Researcher: The target is a fibronectin type III domain-containing protein from a Chitinophagaceae bacterium: MKNFLLLLCVIASVAATPNPLKPELLAAKASSSLTPAFQNLHLHKQGRGVKLQWTINEASAVTSFTIESTYEDPGDIYSNWTVKMNIPSDNKRINMCSDVQNIYQGQVYYRITAHTTGGDIVSEPIPLFID

The starting design is a minibinder of 94 residues: DQFAAEFLAEALAAGNITFEEILEFLASYIRQQDFDEERRFDYTERQFSRMIRYLEERLRRGGLSEDTREIYRQLLEDFRREREELRRLRAAAQ

Co-folded model of the target and the binder:
């Protein structure tokens, strides 16, 4: 069963080797003309940091993500967005990261930019109140 | 923790990710942490148990649509099965 094999990979800590699967499983019926889109986006304070969790469809087109935050009005074009991190994509739909530096009290907004082969896709700003 | 379980359950129910993708994510995370074998078993079982607890509580509490409730019930069975497989692998390991 596929799940048993994956479970063995988890336990053995052998990489689920880079692509032992047959190419036809990856090739997909996807002939895609679909543009990647963010689907689930969650943000919460965890410990001293902020945990970001998101899913994106068409993940094979994503080369990297940029995480930005601001304490200013996210709808104002003059607001200053601070780059918190740049993350290479592993081409997976599930993504998580933690921002642990320069977290201040107040209303913060995060946005995620997916850098894709077809251009940049920017998420809606996600609010978090830090008390 | 609890927030990760909520995120994953919602994404699974929406059809935005698969159970296999969660296992692949877990494998990648464990590899990055460079855990020894004991820690890999402990961490993996802990994550399955967190998902199971979340699903049990959400199903008990109610407030889910009929479709979501059936999806969560199936997910609960899947995670229970995998946790049992994990326990068998652990018992067979050195």
């Amino acid at each position: 069963m596929k799940n048993f094999l994956l479970l063995l990979c988890v336990i053995a800590s052998v990489a689920a080797t880079p692509n032992p699967l047959k190419p036809e499983l990856l090739a997909a019926k996807a002939s895609s003309s679909l543009t990647p889109a963010f689907q689930n986006l969650h943000l919460h304070k965890q410990g001293r940091g902020v945990k970001l969790q998101w899913t994106i469809n068409e993940a094979s087109a994503v080369t990297s993500f940029t995480i930005e935050s601001t304490y200013e009005d996210p709808g104002d074009i003059y607001s200053n967005w601070t780059v918190k991190m740049n993350i290479p994509s592993d081409n997976k739909r599930i993504n998580m990261c933690s921002d642990v530096q320069n977290i201040y009290q107040g209303q913060v907004y995060y946005r995620i930019t997916a850098h894709t082969t077809g251009g940049d896709i920017v998420s809606e700003p996600i609010p978090l109140f830090i008390d | 923790d609890q927030f990760a379980a909520e995120f994953l359950a919602e994404a699974l129910a929406a059809g935005n990710i698969t159970f296999e993708e969660i296992l692949e994510f877990l494998a990648s995370y464990i590899r990055q942490q460079d855990f020894d074998e004991e820690r890999r078993f402990d961490y993996t079982e802990r994550q399955f148990s967190r998902m199971i607890r979340y699903l049990e509580e959400r199903l008990r509490r109610g407030g889910l649509s009929e479709d979501t409730r059936e999806i969560y019930r199936q997910l609960l069975e899947d995670f229970r099965r995998e946790r049992e497989e994990l326990r068998r692998l652990r018992a067979a390991a050195q």

Where does it sit?

Modeller: Its first helix and the following loop lie against the target's strands, around Asn40, His42, Thr55 and Ile94. Its third and fourth helices meet the target's hydrophobic N-terminal helix, around Leu7, Val10 and Ile11, and its second helix touches both surfaces. Nothing here comes from an assay: every structure and effect on binding is a model's prediction. Each step edits the template, meaning the best design so far, and is compared with it.

Researcher: The first step is N16G, in the binder's loop after the first helix. What happens?

Modeller: Predicted binding is far weaker. The binder's Asn16 hydrogen-bonds to target Gln39 and Asn40, rests against Gln39 and makes a backbone hydrogen bond to target Arg93. With glycine, the binder has no reliable placement. Removing the amide and loosening the loop may both contribute.

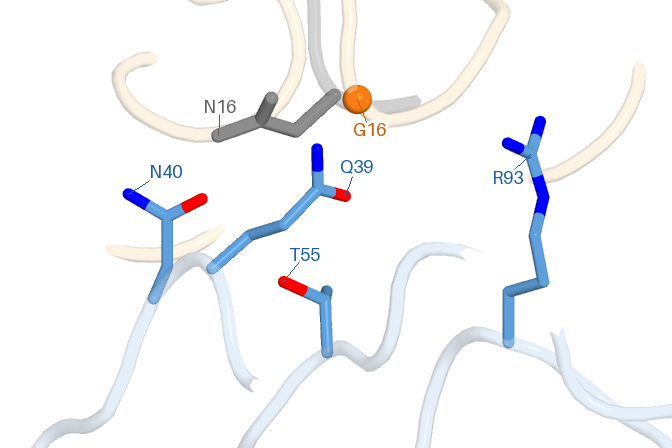
N16G near target Gln39, Asn40, Thr55 and Arg93, with the old side chain gray, the new residue orange and the target's residues blue. Only one of the repeated predictions is pictured each time, with dashes for its possible hydrogen bonds; the text goes by what most predictions agree on, which may be fewer bonds.

Researcher: And N16D at the same position?

Modeller: It scores far below the template. Aspartate keeps the packing against target Gln39 and the backbone bond to Arg93, but loses the hydrogen bonds to Gln39 and Asn40. It has asparagine's shape with a negative charge and no side-chain donor, which suggests that shape alone is insufficient.

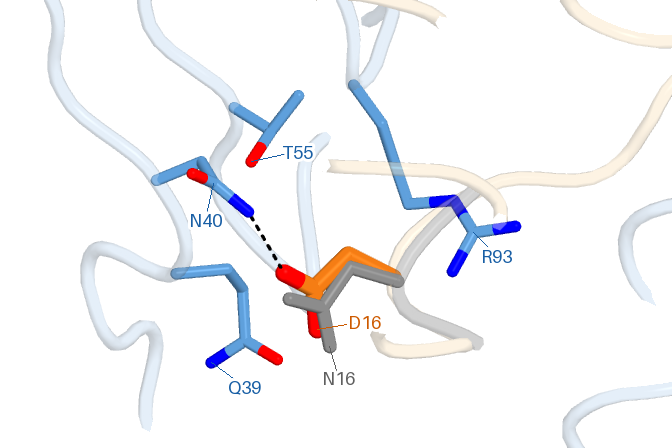
N16D beside target Gln39, Asn40, Thr55 and Arg93.

Researcher: What about F7V, in the binder's first helix?

Modeller: That is expected to be a much weaker binder. Phe7 spreads across target Asn40, His42, Gln53, Trp54, Thr55 and Met96, whereas the valine variant cannot be placed with confidence. Valine is probably too short to cover that patch, and its branching suits helices less well.

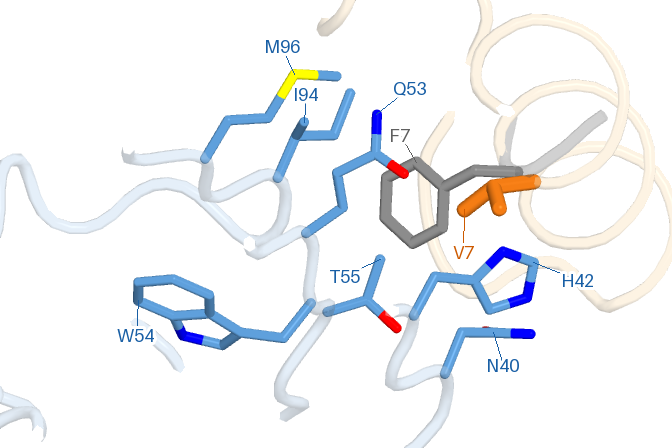
F7V laid onto the template's pose, with target residues including Asn40, His42, Gln53 and Thr55.

Researcher: How does L86F fare, in the binder's fourth helix?

Modeller: It underperforms in silico. Leu86 sits against target Leu7 and Ile11, but phenylalanine finds no lasting contact. The binder shifts, and its Phe19 and Leu23 lose target Asn3 while its Glu20 loses target Leu6. The rigid ring may fit poorly against the target's helix.

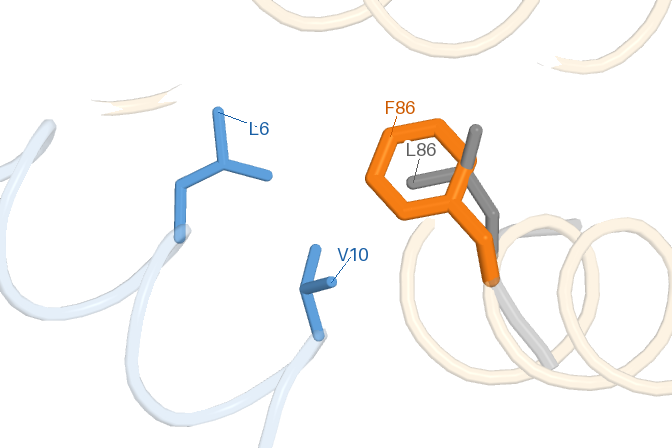
L86F with the old binder laid onto the new pose, near target Leu6 and Val10.

Researcher: And L89A, a turn further along?

Modeller: Predicted binding is much weaker. The binder's Leu89 nestles against target Phe4, Leu7 and Leu8, and with alanine no dependable arrangement emerges. A methyl group presumably leaves that hydrophobic surface poorly covered.

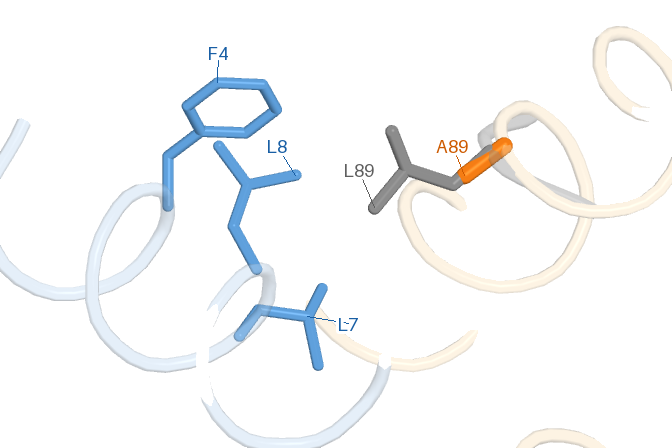
L89A laid onto the template's pose, beside target Phe4, Leu7 and Leu8.

Researcher: What does Y29T do in the binder's second helix?

Modeller: It scores above the template and is carried forward. Neither tyrosine nor threonine touches the target consistently here, so the contacts do not explain the gain.

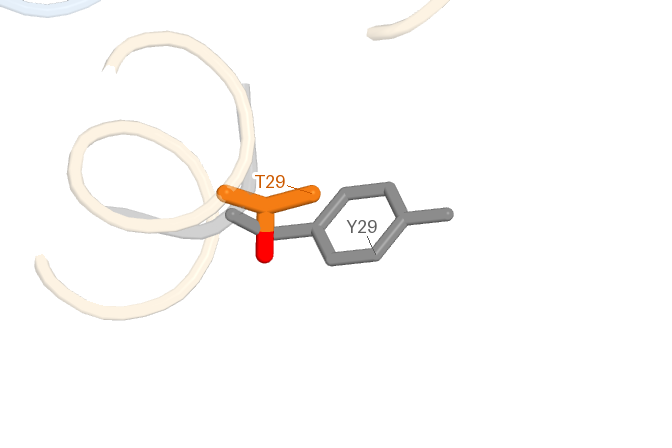
Y29T, with no target residue close enough to be drawn.

Researcher: The next step is I17T, in the binder's loop.

Modeller: This is expected to be a weaker binder than the new template. Ile17 lies against target Thr55 and Ile94, and threonine keeps only Ile94. The binder's Asn16 also loses its backbone bond to target Arg93, although its Ala4 gains contact with target Met96. A smaller, more polar side chain may seat the loop less securely.

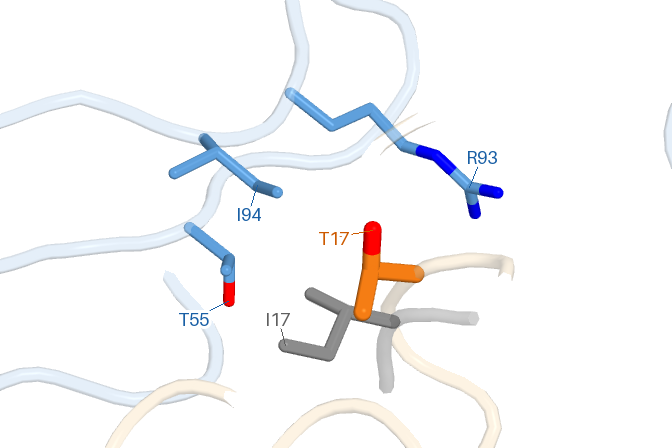
I17T among target Thr55, Arg93 and Ile94.

Researcher: Back in the binder's first helix, what about F7W?

Modeller: It scores far below the template. Tryptophan covers much the same patch as phenylalanine, exchanging target Met96 for Ile94, while the binder's Leu8 loses its own contact with target Ile94. The larger ring may crowd its neighbour, so touching similar residues need not mean fitting equally well.

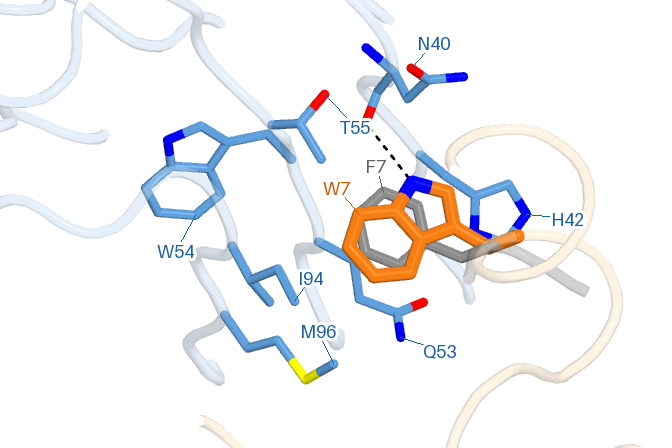
F7W with target residues including His42, Trp54, Ile94 and Met96.

Researcher: And D1W, at the binder's N-terminus?

Modeller: Predicted binding is far weaker. In the template, Asp1 hydrogen-bonds to target Gln46, and with tryptophan the binder's position becomes uncertain. A bulky aromatic group may be ill suited to this polar edge.

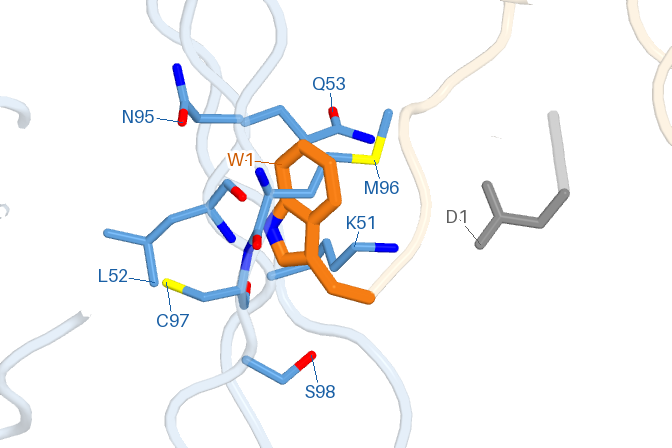
D1W laid onto the template's pose, with target residues including Lys51, Gln53 and Met96.

Researcher: What comes of L23T, in the binder's second helix?

Modeller: It scores about level with the template and is not kept. Leu23 touches target Leu6, while threonine has no regular partner. Elsewhere, binder Ala4 gains target Met96 and binder Arg40 stops packing against target Ile11. Either this leucine contributes little or the changes offset each other.

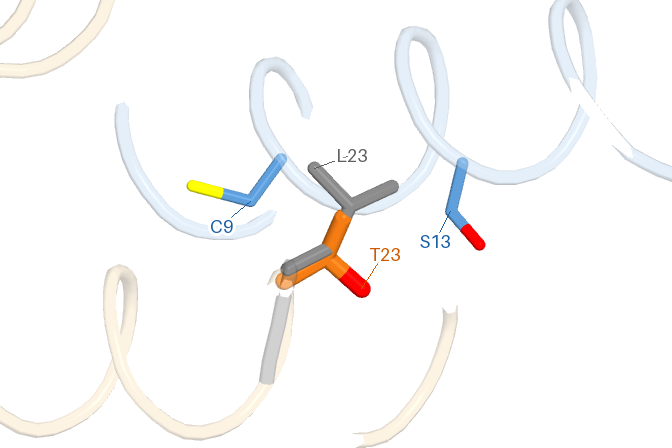
L23T with the old binder laid onto the new pose, near target Cys9 and Ser13.

Researcher: How does the binder respond to F7N?

Modeller: It underperforms by a wide margin in silico. The ring's broad contact with the target's strands gives way to a complex with no trustworthy arrangement. Although several target residues there are polar, they seem to favor a flat hydrophobic face over a small amide.

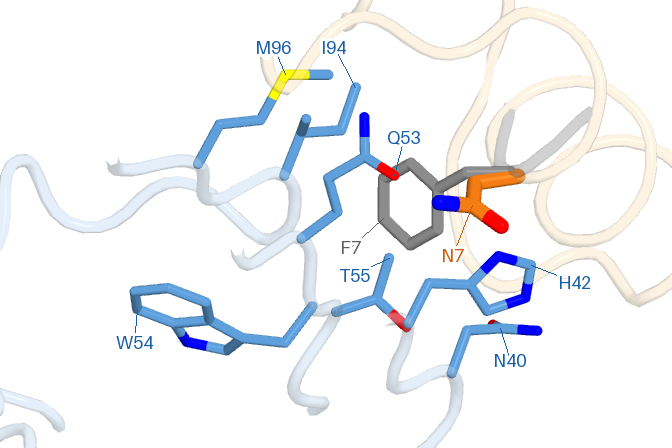
F7N laid onto the template's pose, with target residues including Asn40, His42, Gln53 and Thr55.

Researcher: And F7V again, now that the binder carries Y29T?

Modeller: Predicted binding is again much weaker, and the placement is again unreliable. Threonine at binder position 29 does not make up for removing the ring from the target's strands.

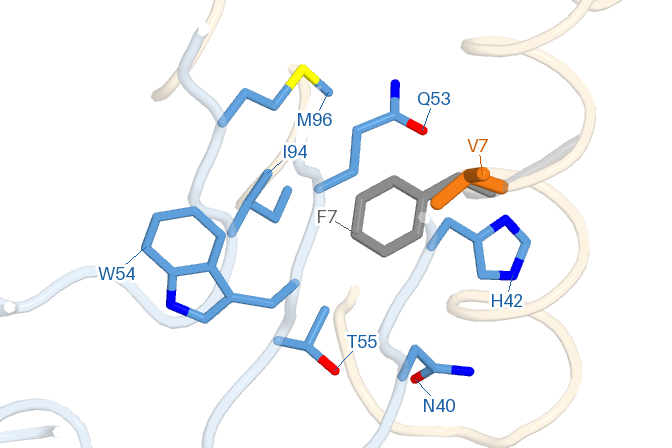
F7V laid onto the template's pose, with target residues including His42, Trp54, Thr55 and Met96.

Researcher: What about A11L, one turn along the same helix?

Modeller: It scores far below the template. The binder's Ala11 only grazes target Asn40 and Thr55, and the leucine variant finds no convincing fit. The likely reason is lack of room: a light contact does not necessarily mark a cavity to fill.

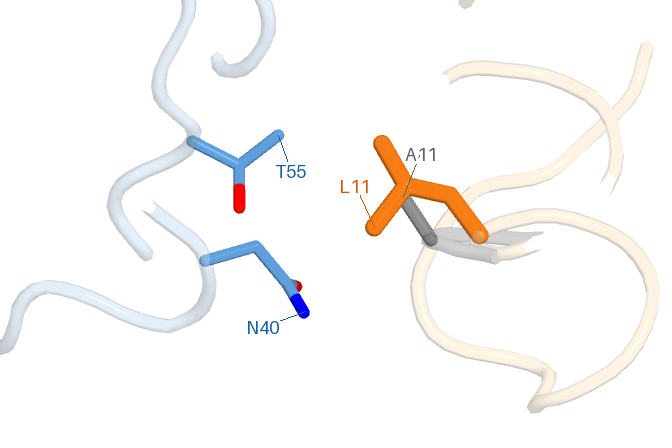
A11L beside target Asn40 and Thr55.

Researcher: What does I17S do in the binder's loop?

Modeller: That is expected to be a far weaker binder. Like threonine, serine keeps target Ile94 and loses Thr55, and the backbone bond from binder Asn16 to target Arg93 disappears. The penalty is larger than with threonine, consistent with this position needing hydrophobic bulk.

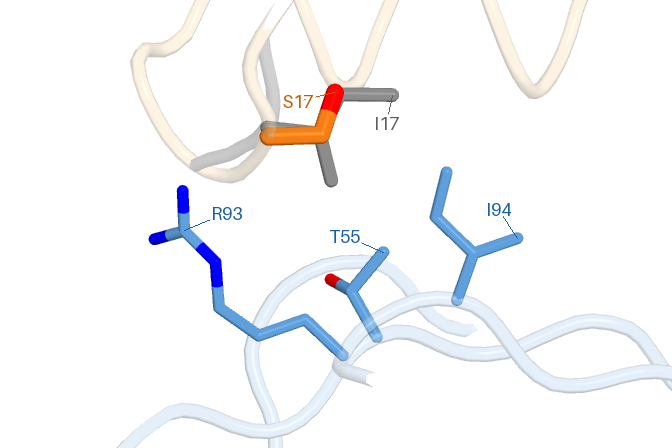
I17S among target Thr55, Arg93 and Ile94.

Researcher: And N16Q, next door?

Modeller: It underperforms in silico, though less severely than glycine or aspartate. Glutamine keeps the packing with target Gln39 and the backbone bond to Arg93, but hydrogen-bonds to Thr55 in place of Gln39 and Asn40. Binder Ile17 also loses target Thr55. The extra methylene appears to carry the amide away from its original partners.

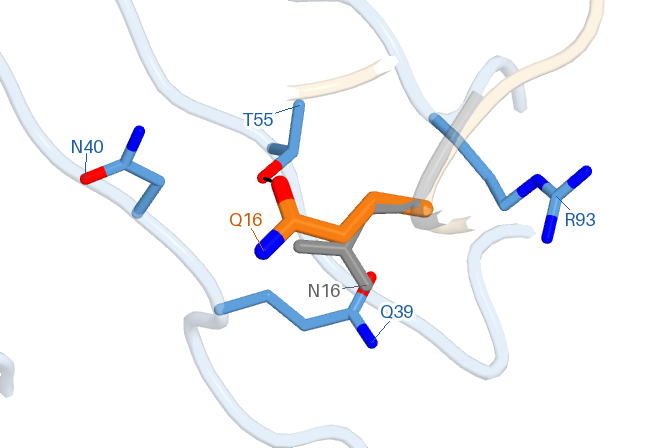
N16Q beside target Gln39, Asn40, Thr55 and Arg93.

Researcher: What about N16V?

Modeller: Predicted binding is much weaker, with no well-defined complex. Valine's side chain cannot make asparagine's hydrogen bonds to target Gln39 and Asn40. Taken together, the edits here suggest a need for an amide at just asparagine's reach.

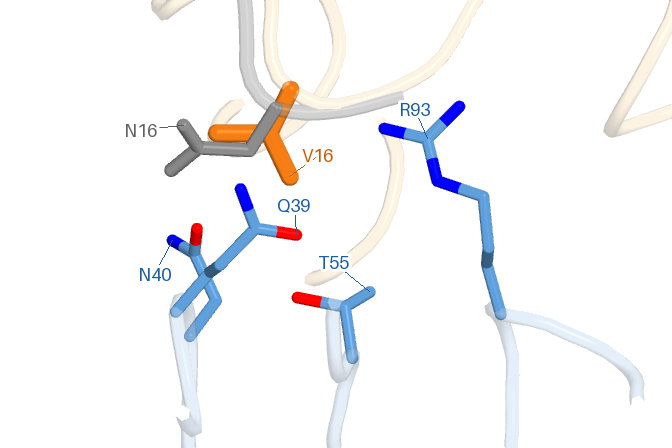
N16V near target Gln39, Asn40, Thr55 and Arg93.

Researcher: How does E24W fare, in the binder's second helix?

Modeller: It scores below the template. Glu24 brushes target Leu6 and Lys92, while tryptophan only skims Leu6, so the added bulk brings no firm packing. The binder's distant Asp1 also loses its hydrogen bond to target Gln46. These small changes do not clearly explain the drop.

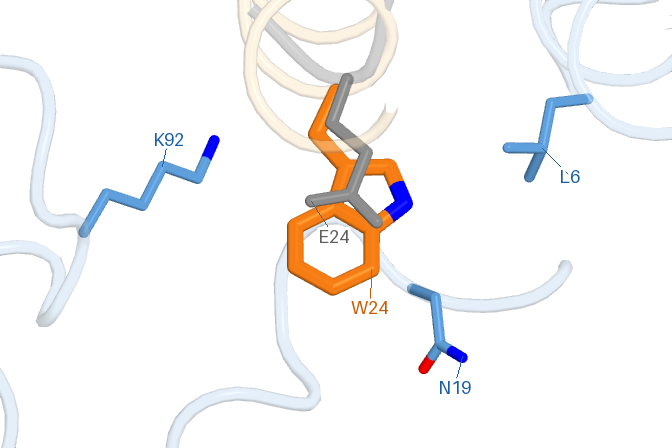
E24W with target Leu6, Asn19 and Lys92.

Researcher: And S28R, a turn further along?

Modeller: It outperforms the template in silico and is kept. Ser28 has no stable contact, whereas arginine forms a salt bridge with target Asp90, lies against Lys92 and hydrogen-bonds to the backbone of Ile94. Its length and positive charge plausibly let it use partners beyond serine's reach.

Elsewhere, binder Ala4 gains packing with target His42 and a backbone bond to Gln53, and binder Glu6 replaces Glu10 in bonding to target His42. Binder Asp1 loses its earlier hydrogen bond to target Gln46, though a backbone bond links them in the new complex, and binder Phe7 loses target Met96. These rearrangements may also affect the outcome.

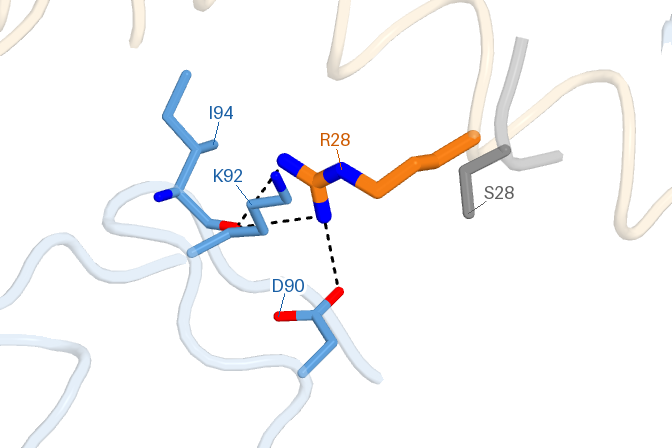
S28R beside target Asp90, Lys92 and Ile94.

Researcher: Which design is best overall?

Modeller: The one carrying Y29T and S28R, which scores far above the starting design and has a confidently predicted interface: DQFAAEFLAEALAAGNITFEEILEFLARTIRQQDFDEERRFDYTERQFSRMIRYLEERLRRGGLSEDTREIYRQLLEDFRREREELRRLRAAAQ

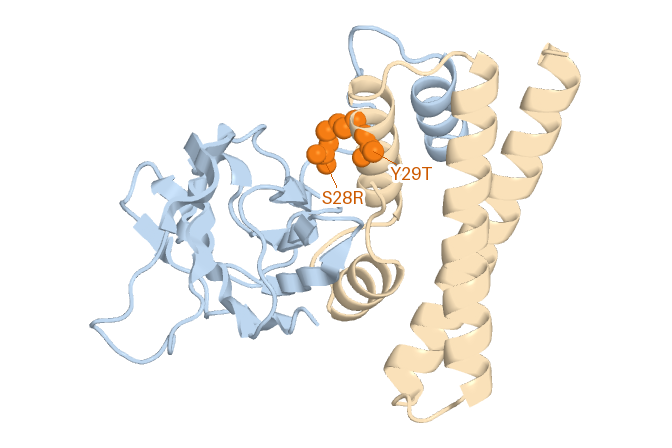
The whole final complex, with the target pale blue, the binder pale orange and the side chains changed by Y29T and S28R as orange spheres.

Researcher: So what does this target want from a binder?

Modeller: Against the target's strands, the predictions favor a closely sized fit. They prefer phenylalanine at binder position 7, lying across the patch around target His42, Gln53 and Thr55, with a small alanine at 11. In the binder's loop, they favor asparagine at 16 to bond with target Gln39 and Asn40, and hydrophobic isoleucine at 17 against target Ile94.

Against the target's N-terminal helix, they favor leucines at binder positions 86 and 89, covering target Leu7, Leu8 and Ile11. In the binder's second helix, they favor a long, positive arginine at 28 reaching target Asp90, and threonine over tyrosine at 29 for reasons that remain unclear. Position 23 tolerates threonine.

The predictions argue against shrinking or enlarging the binder's ring at 7, removing or lengthening the amide at 16, putting small polar residues at 17, or trimming 89 to alanine. They also disfavor leucine at 11 and large aromatic side chains at 1, 24 and 86. Among these edits, added size is predicted to help only at 28, where the new side chain reaches an opposite charge.